Substitutions in a minibinder against a helix-turn-helix transcriptional regulator

The starting design is a 78-residue helical minibinder that lays its first helix along a largely hydrophobic face of the target, a helix-turn-helix transcriptional regulator from Alphaproteobacteria. Its second helix meets a charged patch alongside.

Target sequence: MVSFQSDPAHVDRAFFALSNATRRGMTEMLLREGEKPMRELARPFGISLPGAMKHIGVLQEAGIVSCRRQGRENLCSVDAGALQTAAGWFEFHARFWSVSFERLGKVLAEKKKK

Starting binder: SFSEELLLVIAAVMIYLALRAFEEGDLEEAKKFIKEAYAFFKRNGMEPPEKLERLMEVISNEESSDEEIEEGFKELAQ

Backbone model:
């Protein structure tokens, strides 16, 4: 089945990006509090700025986070497109709450191989 | 307005990781992801799914057997 509005590899990247607790926390923080300087994403997790930049880089590659330079700061925010695509997957496939492990695992494995 | 829908994606990832850990036989890791998912729902003012709430109740009860916990994971996976 060909996806015309969703890139299956995009969904796989979102799942990989959010498989890490720090990246889940950073994404949650941006969703709840809005755009923030990159250094402020590091502080609550007790990690260095370079460490935070690596995590943010993974989130950026997944399309979950966008950053823009403003003066001396890099301001990060959630890019809803990737997350909305993943949300559409769960909604379309009979609600994420009832999704069987086998079915969800097959979908993820199939996308990762591409 | 979009925030709750997007937060549910994060919760779904944690539930998936819990089920995968369970299928791999790592019950402690599976329980950790369930606790994290439950806490995530609560701190964001979101209602946990009924199956997740039931499993969390079983996990939190120190008198629960491993068999009761495993049955809870099987129900969650359905």
């Amino acid at each position: 089945m060909v996806s015309f509005q969703s890139d299956p590899a995009h969904v796989d990247r979102a799942f990989f990006a959010l498989s890490n607790a720090t990246r889940r926390g950073m994404t949650e923080m941006l969703l709840r509090e809005g755009e923030k300087p990159m250094r402020e994403l590091a502080r609550p997790f007790g990690i260095s700025l370079p460490g935070a930049m690596k995590h943010i880089g993974v989130l950026q590659e997944a399309g979950i986070v966008s950053c823009r330079r403003q003066g001396r700061e890099n301001l990060c925010s959630v890019d809803a497109g990737a997350l909305q695509t993943a949300a559409g997957w769960f909604e379309f496939h009979a609600r994420f709450w009832s999704v069987s492990f086998e079915r969800l695992g097959k979908v993820l494995a199939e996308k990762k191989k591409k | 307005s979009f925030s709750e829908e997007l937060l549910l994606v994060i919760a779904a990832v944690m539930i998936y990781l819990a089920l995968r850990a369970f299928e791999e036989g790592d019950l402690e890791e599976a329980k950790k992801f369930i606790k994290e998912a439950y806490a995530f729902f609560k701190r964001n003012g979101m209602e946990p799914p009924e199956k997740l709430e039931r499993l969390m109740e079983v996990i939190s009860n120190e008198e629960s057997s491993d068999e009761e916990i495993e049955e809870g994971f099987k129900e969650l996976a359905q």

Every structure and binding outcome here is computed rather than measured. Each round makes substitutions in the parent sequence, the best binder so far.

1. Problem: Binder Ile10, in the first helix, rests against target Arg24, Thr27 and Glu28. Is predicted binding lower or higher after p.Ile10Val? Solution: Neither; it is essentially the same, and the parent sequence stands. Valine only grazes target Leu18, Arg24, Thr27 and Leu31, but binder Asn44 gains a hydrogen bond to target Arg32, which may offset the looser packing.

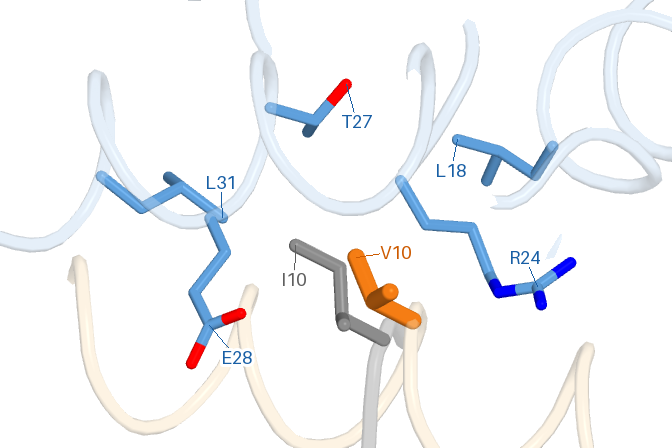
The p.Ile10Val site, with the old side chain gray, the new one orange, and target Leu18, Arg24, Thr27, Glu28 and Leu31 blue. Each close-up shows one of several predicted models, with close polar atoms joined by dashes; only those that persist from model to model count as bonds in the text.

2. Problem: Binder Leu76, in the fourth helix, brushes target Trp97. Does p.Leu76Met make the modelled association less stable? Solution: No, stability is about the same, and leucine stays. The binder shifts and methionine finds no lasting partner, suggesting that the original contact matters little.

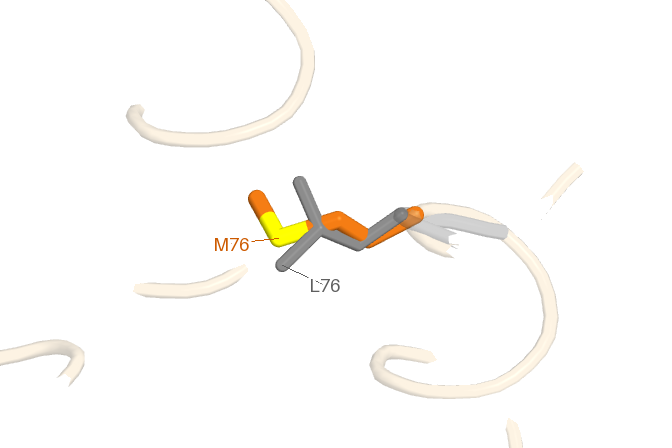
The p.Leu76Met site, with the old binder superimposed on the new pose.

3. Problem: The binder's terminal Gln78 lightly touches target Ser98. Is binding lost with p.Gln78Thr? Solution: No, it is predicted to be preserved, and the parent sequence is unchanged. Threonine makes no persistent contact, so this chain end probably contributes little.

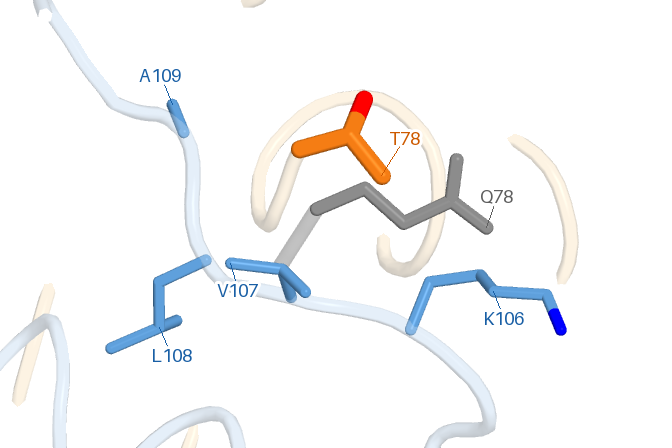
The p.Gln78Thr site, overlaid in the new pose, with target Lys106 through Ala109.

4. Problem: Binder Leu7 lies against target Glu28 and Leu31, while binder Arg43 forms a salt bridge with that glutamate, close to the like-charged target Arg32. Does p.Leu7His + p.Arg43Ala compromise binding? Solution: Yes, predicted binding is severely compromised, and the pair is dropped. No reliable complex emerges. A more polar side chain at position 7, the missing positive charge, or both could be responsible.

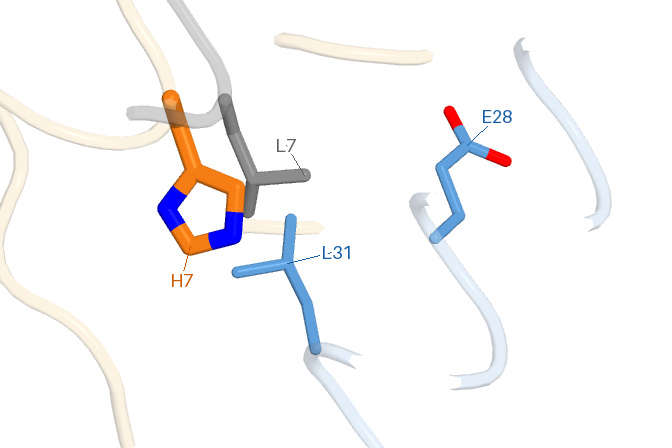
The p.Leu7His site with target Glu28 and Leu31.

5. Problem: In the binder's first helix, Leu17 meets target Ser19, and Leu19 meets target Phe101. Is computed binding lower or higher after p.Leu17Tyr + p.Leu19Trp? Solution: It is much the same, so both leucines stay. Tyrosine lies against target Phe15 and Ser19 and hydrogen-bonds to the former's backbone, while tryptophan meets target Phe96. The larger rings seem to trade contacts without a net gain.

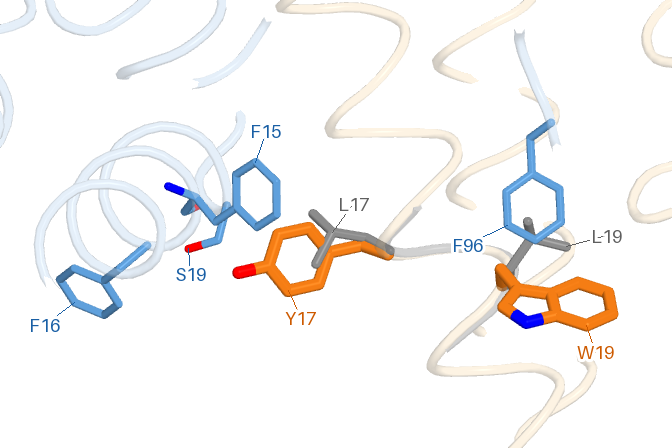
The p.Leu17Tyr + p.Leu19Trp sites, overlaid in the new pose, with target Phe15, Phe16, Ser19 and Phe96.

6. Problem: Binder Val9 nestles against target Leu83 and Ala87, and binder Glu36 forms a salt bridge with target Arg24. Does p.Val9Ile + p.Glu36Met make the association less stable? Solution: Yes, it is predicted to be far less stable, and the pair is discarded. The binder cannot be placed with confidence. Isoleucine may crowd its site and methionine cannot supply the charge, but this round does not separate the two.

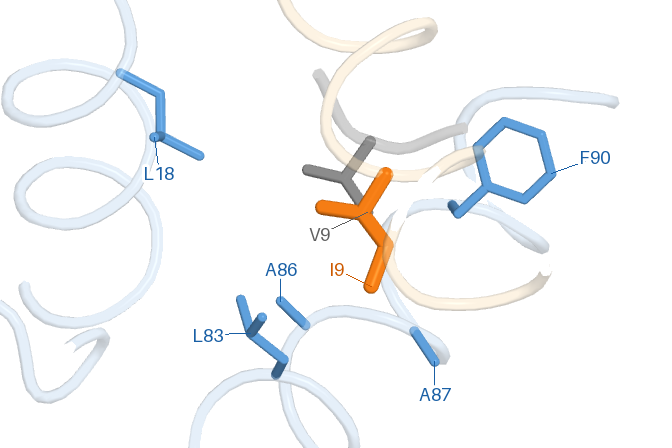
The p.Val9Ile site with target Leu18, Leu83, Ala86, Ala87 and Phe90.

7. Problem: Binder Leu19 leans on target Phe101, and binder Phe33, in the second helix, skims target Arg24. Is binding lost with p.Leu19Trp + p.Phe33Asp? Solution: Yes, predicted binding declines, and neither is kept. The binder moves, and neither new residue holds a target contact. Since the tryptophan is tolerated in round 5, replacing a hydrophobic ring with a charge is the likelier cause, though it is never tested alone.

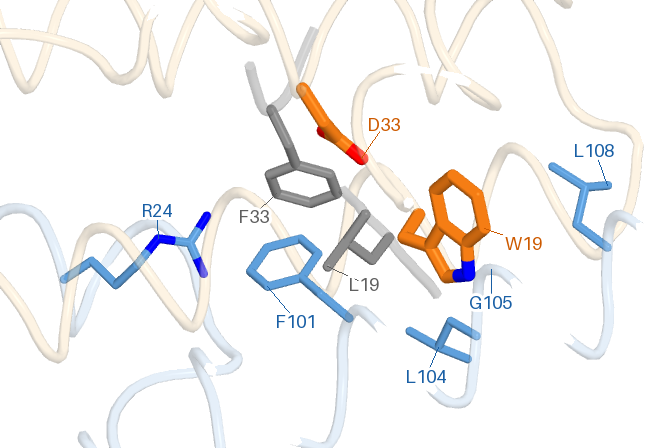
The p.Leu19Trp + p.Phe33Asp sites with target Arg24, Phe101, Leu104 and Leu108.

8. Problem: Binder Ile15 sits against target Trp97, and binder Glu36 pairs with target Arg24. Does p.Ile15Leu + p.Glu36Tyr compromise binding? Solution: Yes, modelled binding suffers greatly, and the parent sequence stands. No dependable pose is found. As in round 6, the acid at position 36 is gone, which points toward the salt bridge without clearing the accompanying substitution.

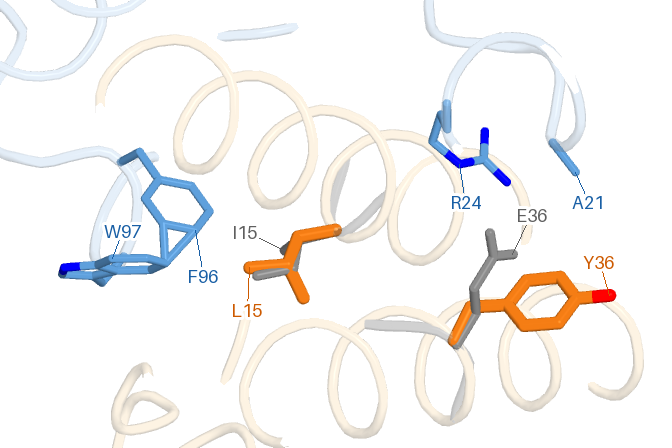
The p.Ile15Leu + p.Glu36Tyr variant laid onto the earlier pose, with target Ala21, Arg24, Phe96 and Trp97.

9. Problem: Binder Tyr16 contacts target Leu104, Gly105 and Leu108, while binder Glu67, in the fourth helix, has no regular target partner. Is predicted binding lower or higher after p.Tyr16Phe + p.Glu67Ile? Solution: Higher, and this becomes the parent sequence. Phenylalanine settles against target Phe15 and Trp97, where a ring without a hydroxyl is plausibly easier to bury. Isoleucine stays off the interface, although an indirect contribution cannot be excluded.

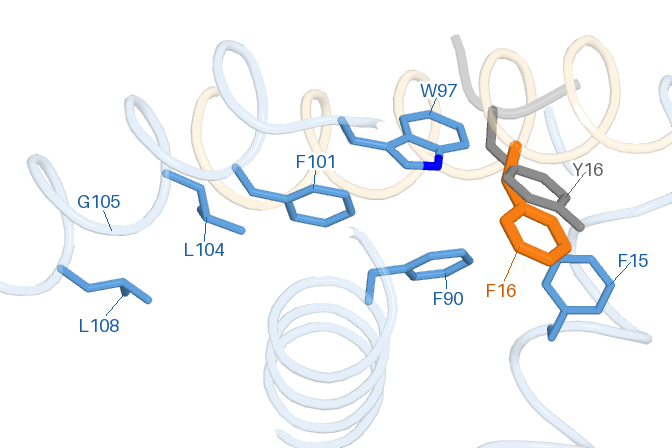
The p.Tyr16Phe site with target residues including Phe15, Trp97, Leu104 and Leu108.

10. Problem: Binder Met14 lies along target Arg24, and binder Phe40 along target Glu28. Does p.Met14Ser + p.Phe40Tyr make the modelled association less stable? Solution: Yes, much less stable, and the pair is rejected. Serine hydrogen-bonds to target Arg24, and tyrosine touches both target residues. These contacts do not explain the drop, though losing methionine's nonpolar bulk may matter.

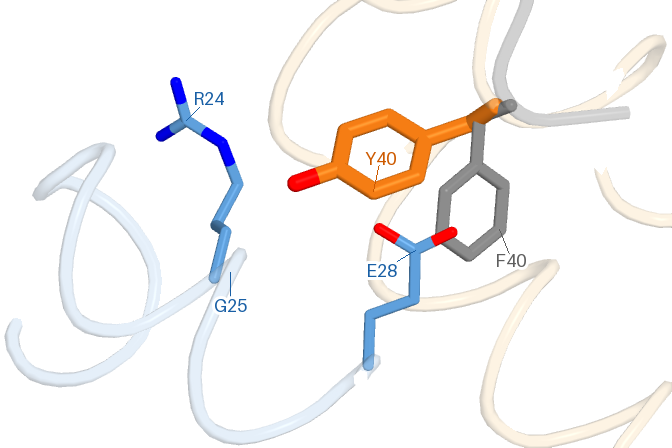
The p.Phe40Tyr site with target Arg24, Gly25 and Glu28.

11. Problem: Binder Phe2, at the start of the first helix, just reaches target Ala80. Is binding lost with p.Phe2Arg? Solution: No, it is preserved in the prediction, and phenylalanine stays. Arginine grazes target Ala80 and Gln84, and binder Ala12 picks up target Phe90. This edge position is probably exposed enough to accept a charge.

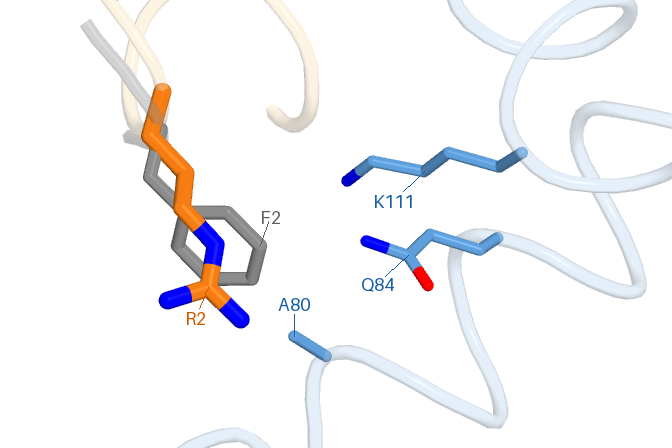
The p.Phe2Arg site with target Ala80, Gln84 and Lys111.

12. Problem: Binder Glu36 holds its salt bridge to target Arg24. Does p.Glu36Asp compromise binding? Solution: It doesn't; it strengthens predicted binding and enters the parent sequence. The bridge survives as the pose shifts. Binder Ala12, Phe33 and Arg43 gain packing against target Phe90, Ser19 and Glu28, respectively, while binder Ile15 leaves target Trp97. The shorter acid may let the helices seat better.

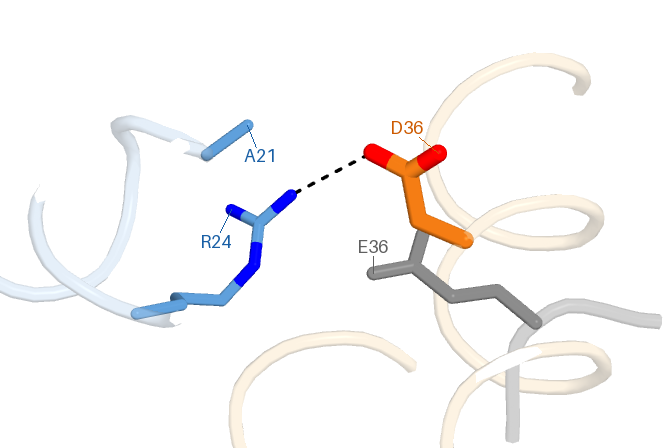
The p.Glu36Asp site with target Ala21 and Arg24.

13. Problem: Binder Val9 contacts target Leu83 and Ala87, and binder Ile10 contacts target Arg24 and Thr27. Is expected binding lower or higher after p.Val9Ser + p.Ile10Asp? Solution: Far lower, and both are set aside. The complex has no trustworthy arrangement. Burying polar groups in this hydrophobic stretch is probably costly, even with an arginine near the new acid.

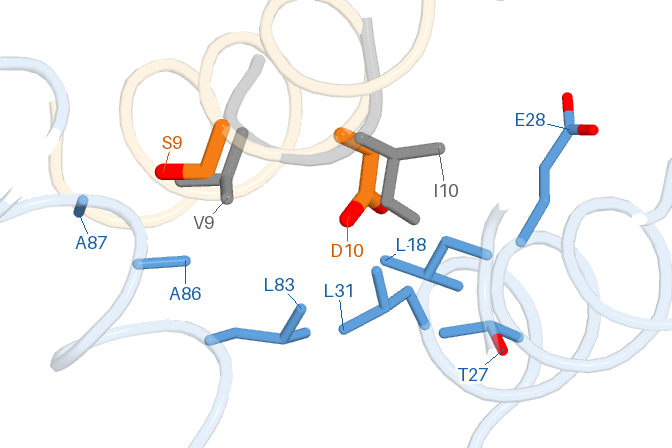
The p.Val9Ser + p.Ile10Asp variant laid onto the earlier pose, with target residues including Thr27, Leu83 and Ala87.

14. Problem: Binder Ala12 touches target Phe90, and binder Val13 fits against target Phe15, Leu18 and Phe90. Does p.Ala12Lys + p.Val13Ile make the association less stable? Solution: No, it is predicted to become more stable, and both join the parent sequence. The pose adjusts, and binder Ile10 loses target Arg24. Lysine lies against target Phe90 and Trp97, while the new isoleucine keeps valine's partners. A long cationic chain suits aromatic rings, and an extra carbon may fill space, so either could help.

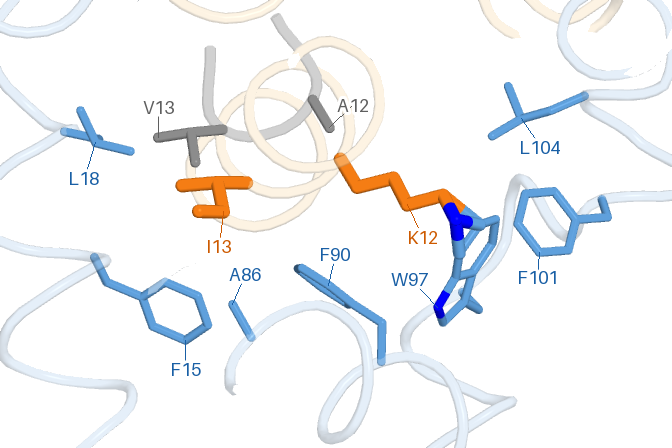
The p.Ala12Lys + p.Val13Ile sites with target residues including Phe15, Leu18, Phe90 and Trp97.

15. Problem: Binder Glu23, late in the first helix, makes no lasting target contact. Is binding lost with p.Glu23His? Solution: No, computed binding holds level, and glutamate stays. The pose shifts, but histidine also finds no partner, which likely explains the indifference.

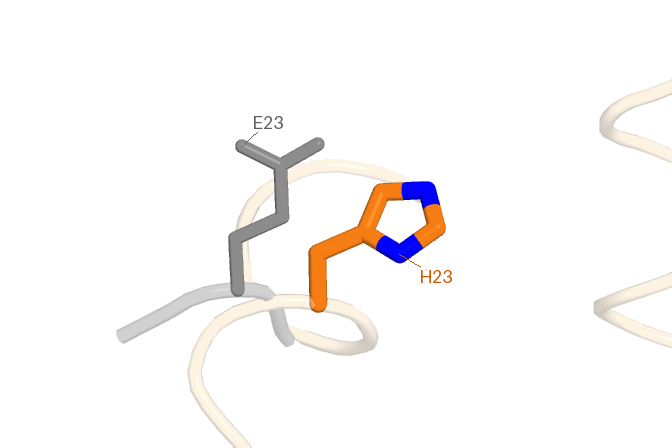
The p.Glu23His site, with no target residue near enough to draw.

16. Problem: Binder Glu71, in the fourth helix, has no consistent contact with the target. Does p.Glu71Leu compromise binding? Solution: No, predicted binding is intact but no better, so the parent sequence stands. Leucine remains off the interface. The binder shifts and its Lys12 reaches target Phe101, apparently to little effect.

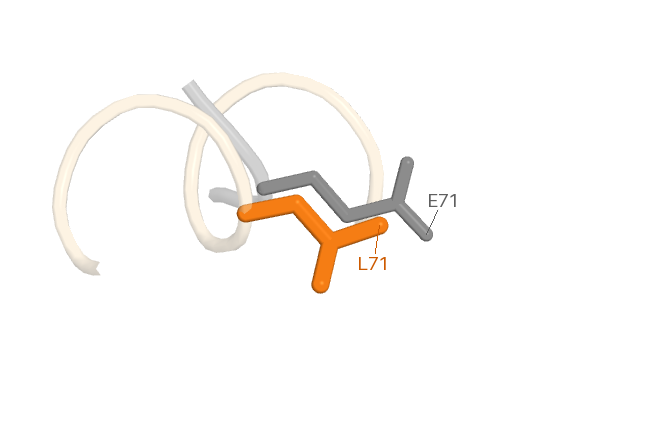
The p.Glu71Leu site, with no target residue in range.

17. Problem: Binder Ile10 now rests on target Thr27. Is predicted binding lower or higher after p.Ile10Val in this setting? Solution: Neither; it is essentially the same, and isoleucine stays. The pose shifts and valine meets target Leu18 and Leu83. Together with round 1, this suggests that either branched hydrophobic residue serves.

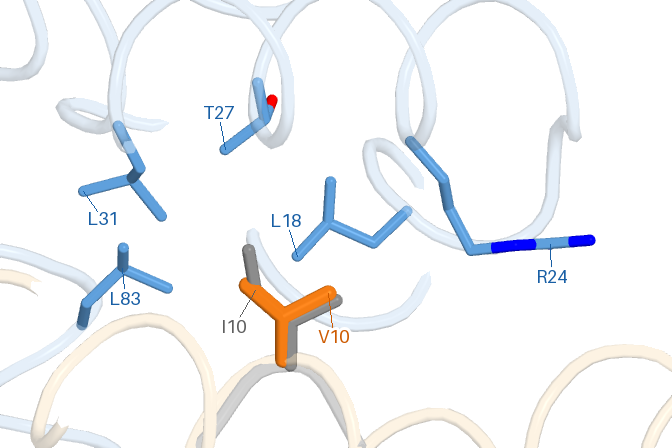
The p.Ile10Val site with target Leu18, Arg24, Thr27, Leu31 and Leu83.

The best design is the parent sequence from round 14, carrying p.Ala12Lys + p.Val13Ile + p.Tyr16Phe + p.Glu36Asp + p.Glu67Ile. It is predicted to bind far better than the start, with a confidently modelled interface.

Final binder: SFSEELLLVIAKIMIFLALRAFEEGDLEEAKKFIKDAYAFFKRNGMEPPEKLERLMEVISNEESSDIEIEEGFKELAQ

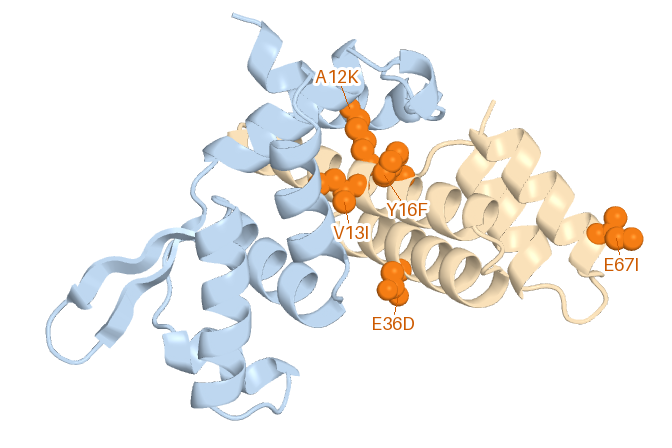
The final complex, with the target pale blue, the binder pale orange and the substituted side chains as orange spheres.

What does this target want? The predictions favor a hydrophobic face on the binder's first helix, with Leu6, Leu7, Val9 and Ile10 covering the surface around target Thr27, Leu31, Leu83 and Ala87. Farther along, they favor binder Lys12, Ile13 and Phe16 against the aromatic cluster of target Phe15, Trp89, Phe90, Phe96 and Trp97, although none of those substitutions is tested alone.

On the binder's second helix, they favor an acid at position 36, preferably aspartate, facing target Arg24, with binder Phe40, Arg43 and Asn44 gathered around target Glu28. Judging from paired substitutions, they disfavor removing either salt bridge or putting polar residues at binder positions 7, 9, 10, 14 and 33. The substitutions tried at peripheral binder positions 2, 23, 71, 76 and 78 make little predicted difference.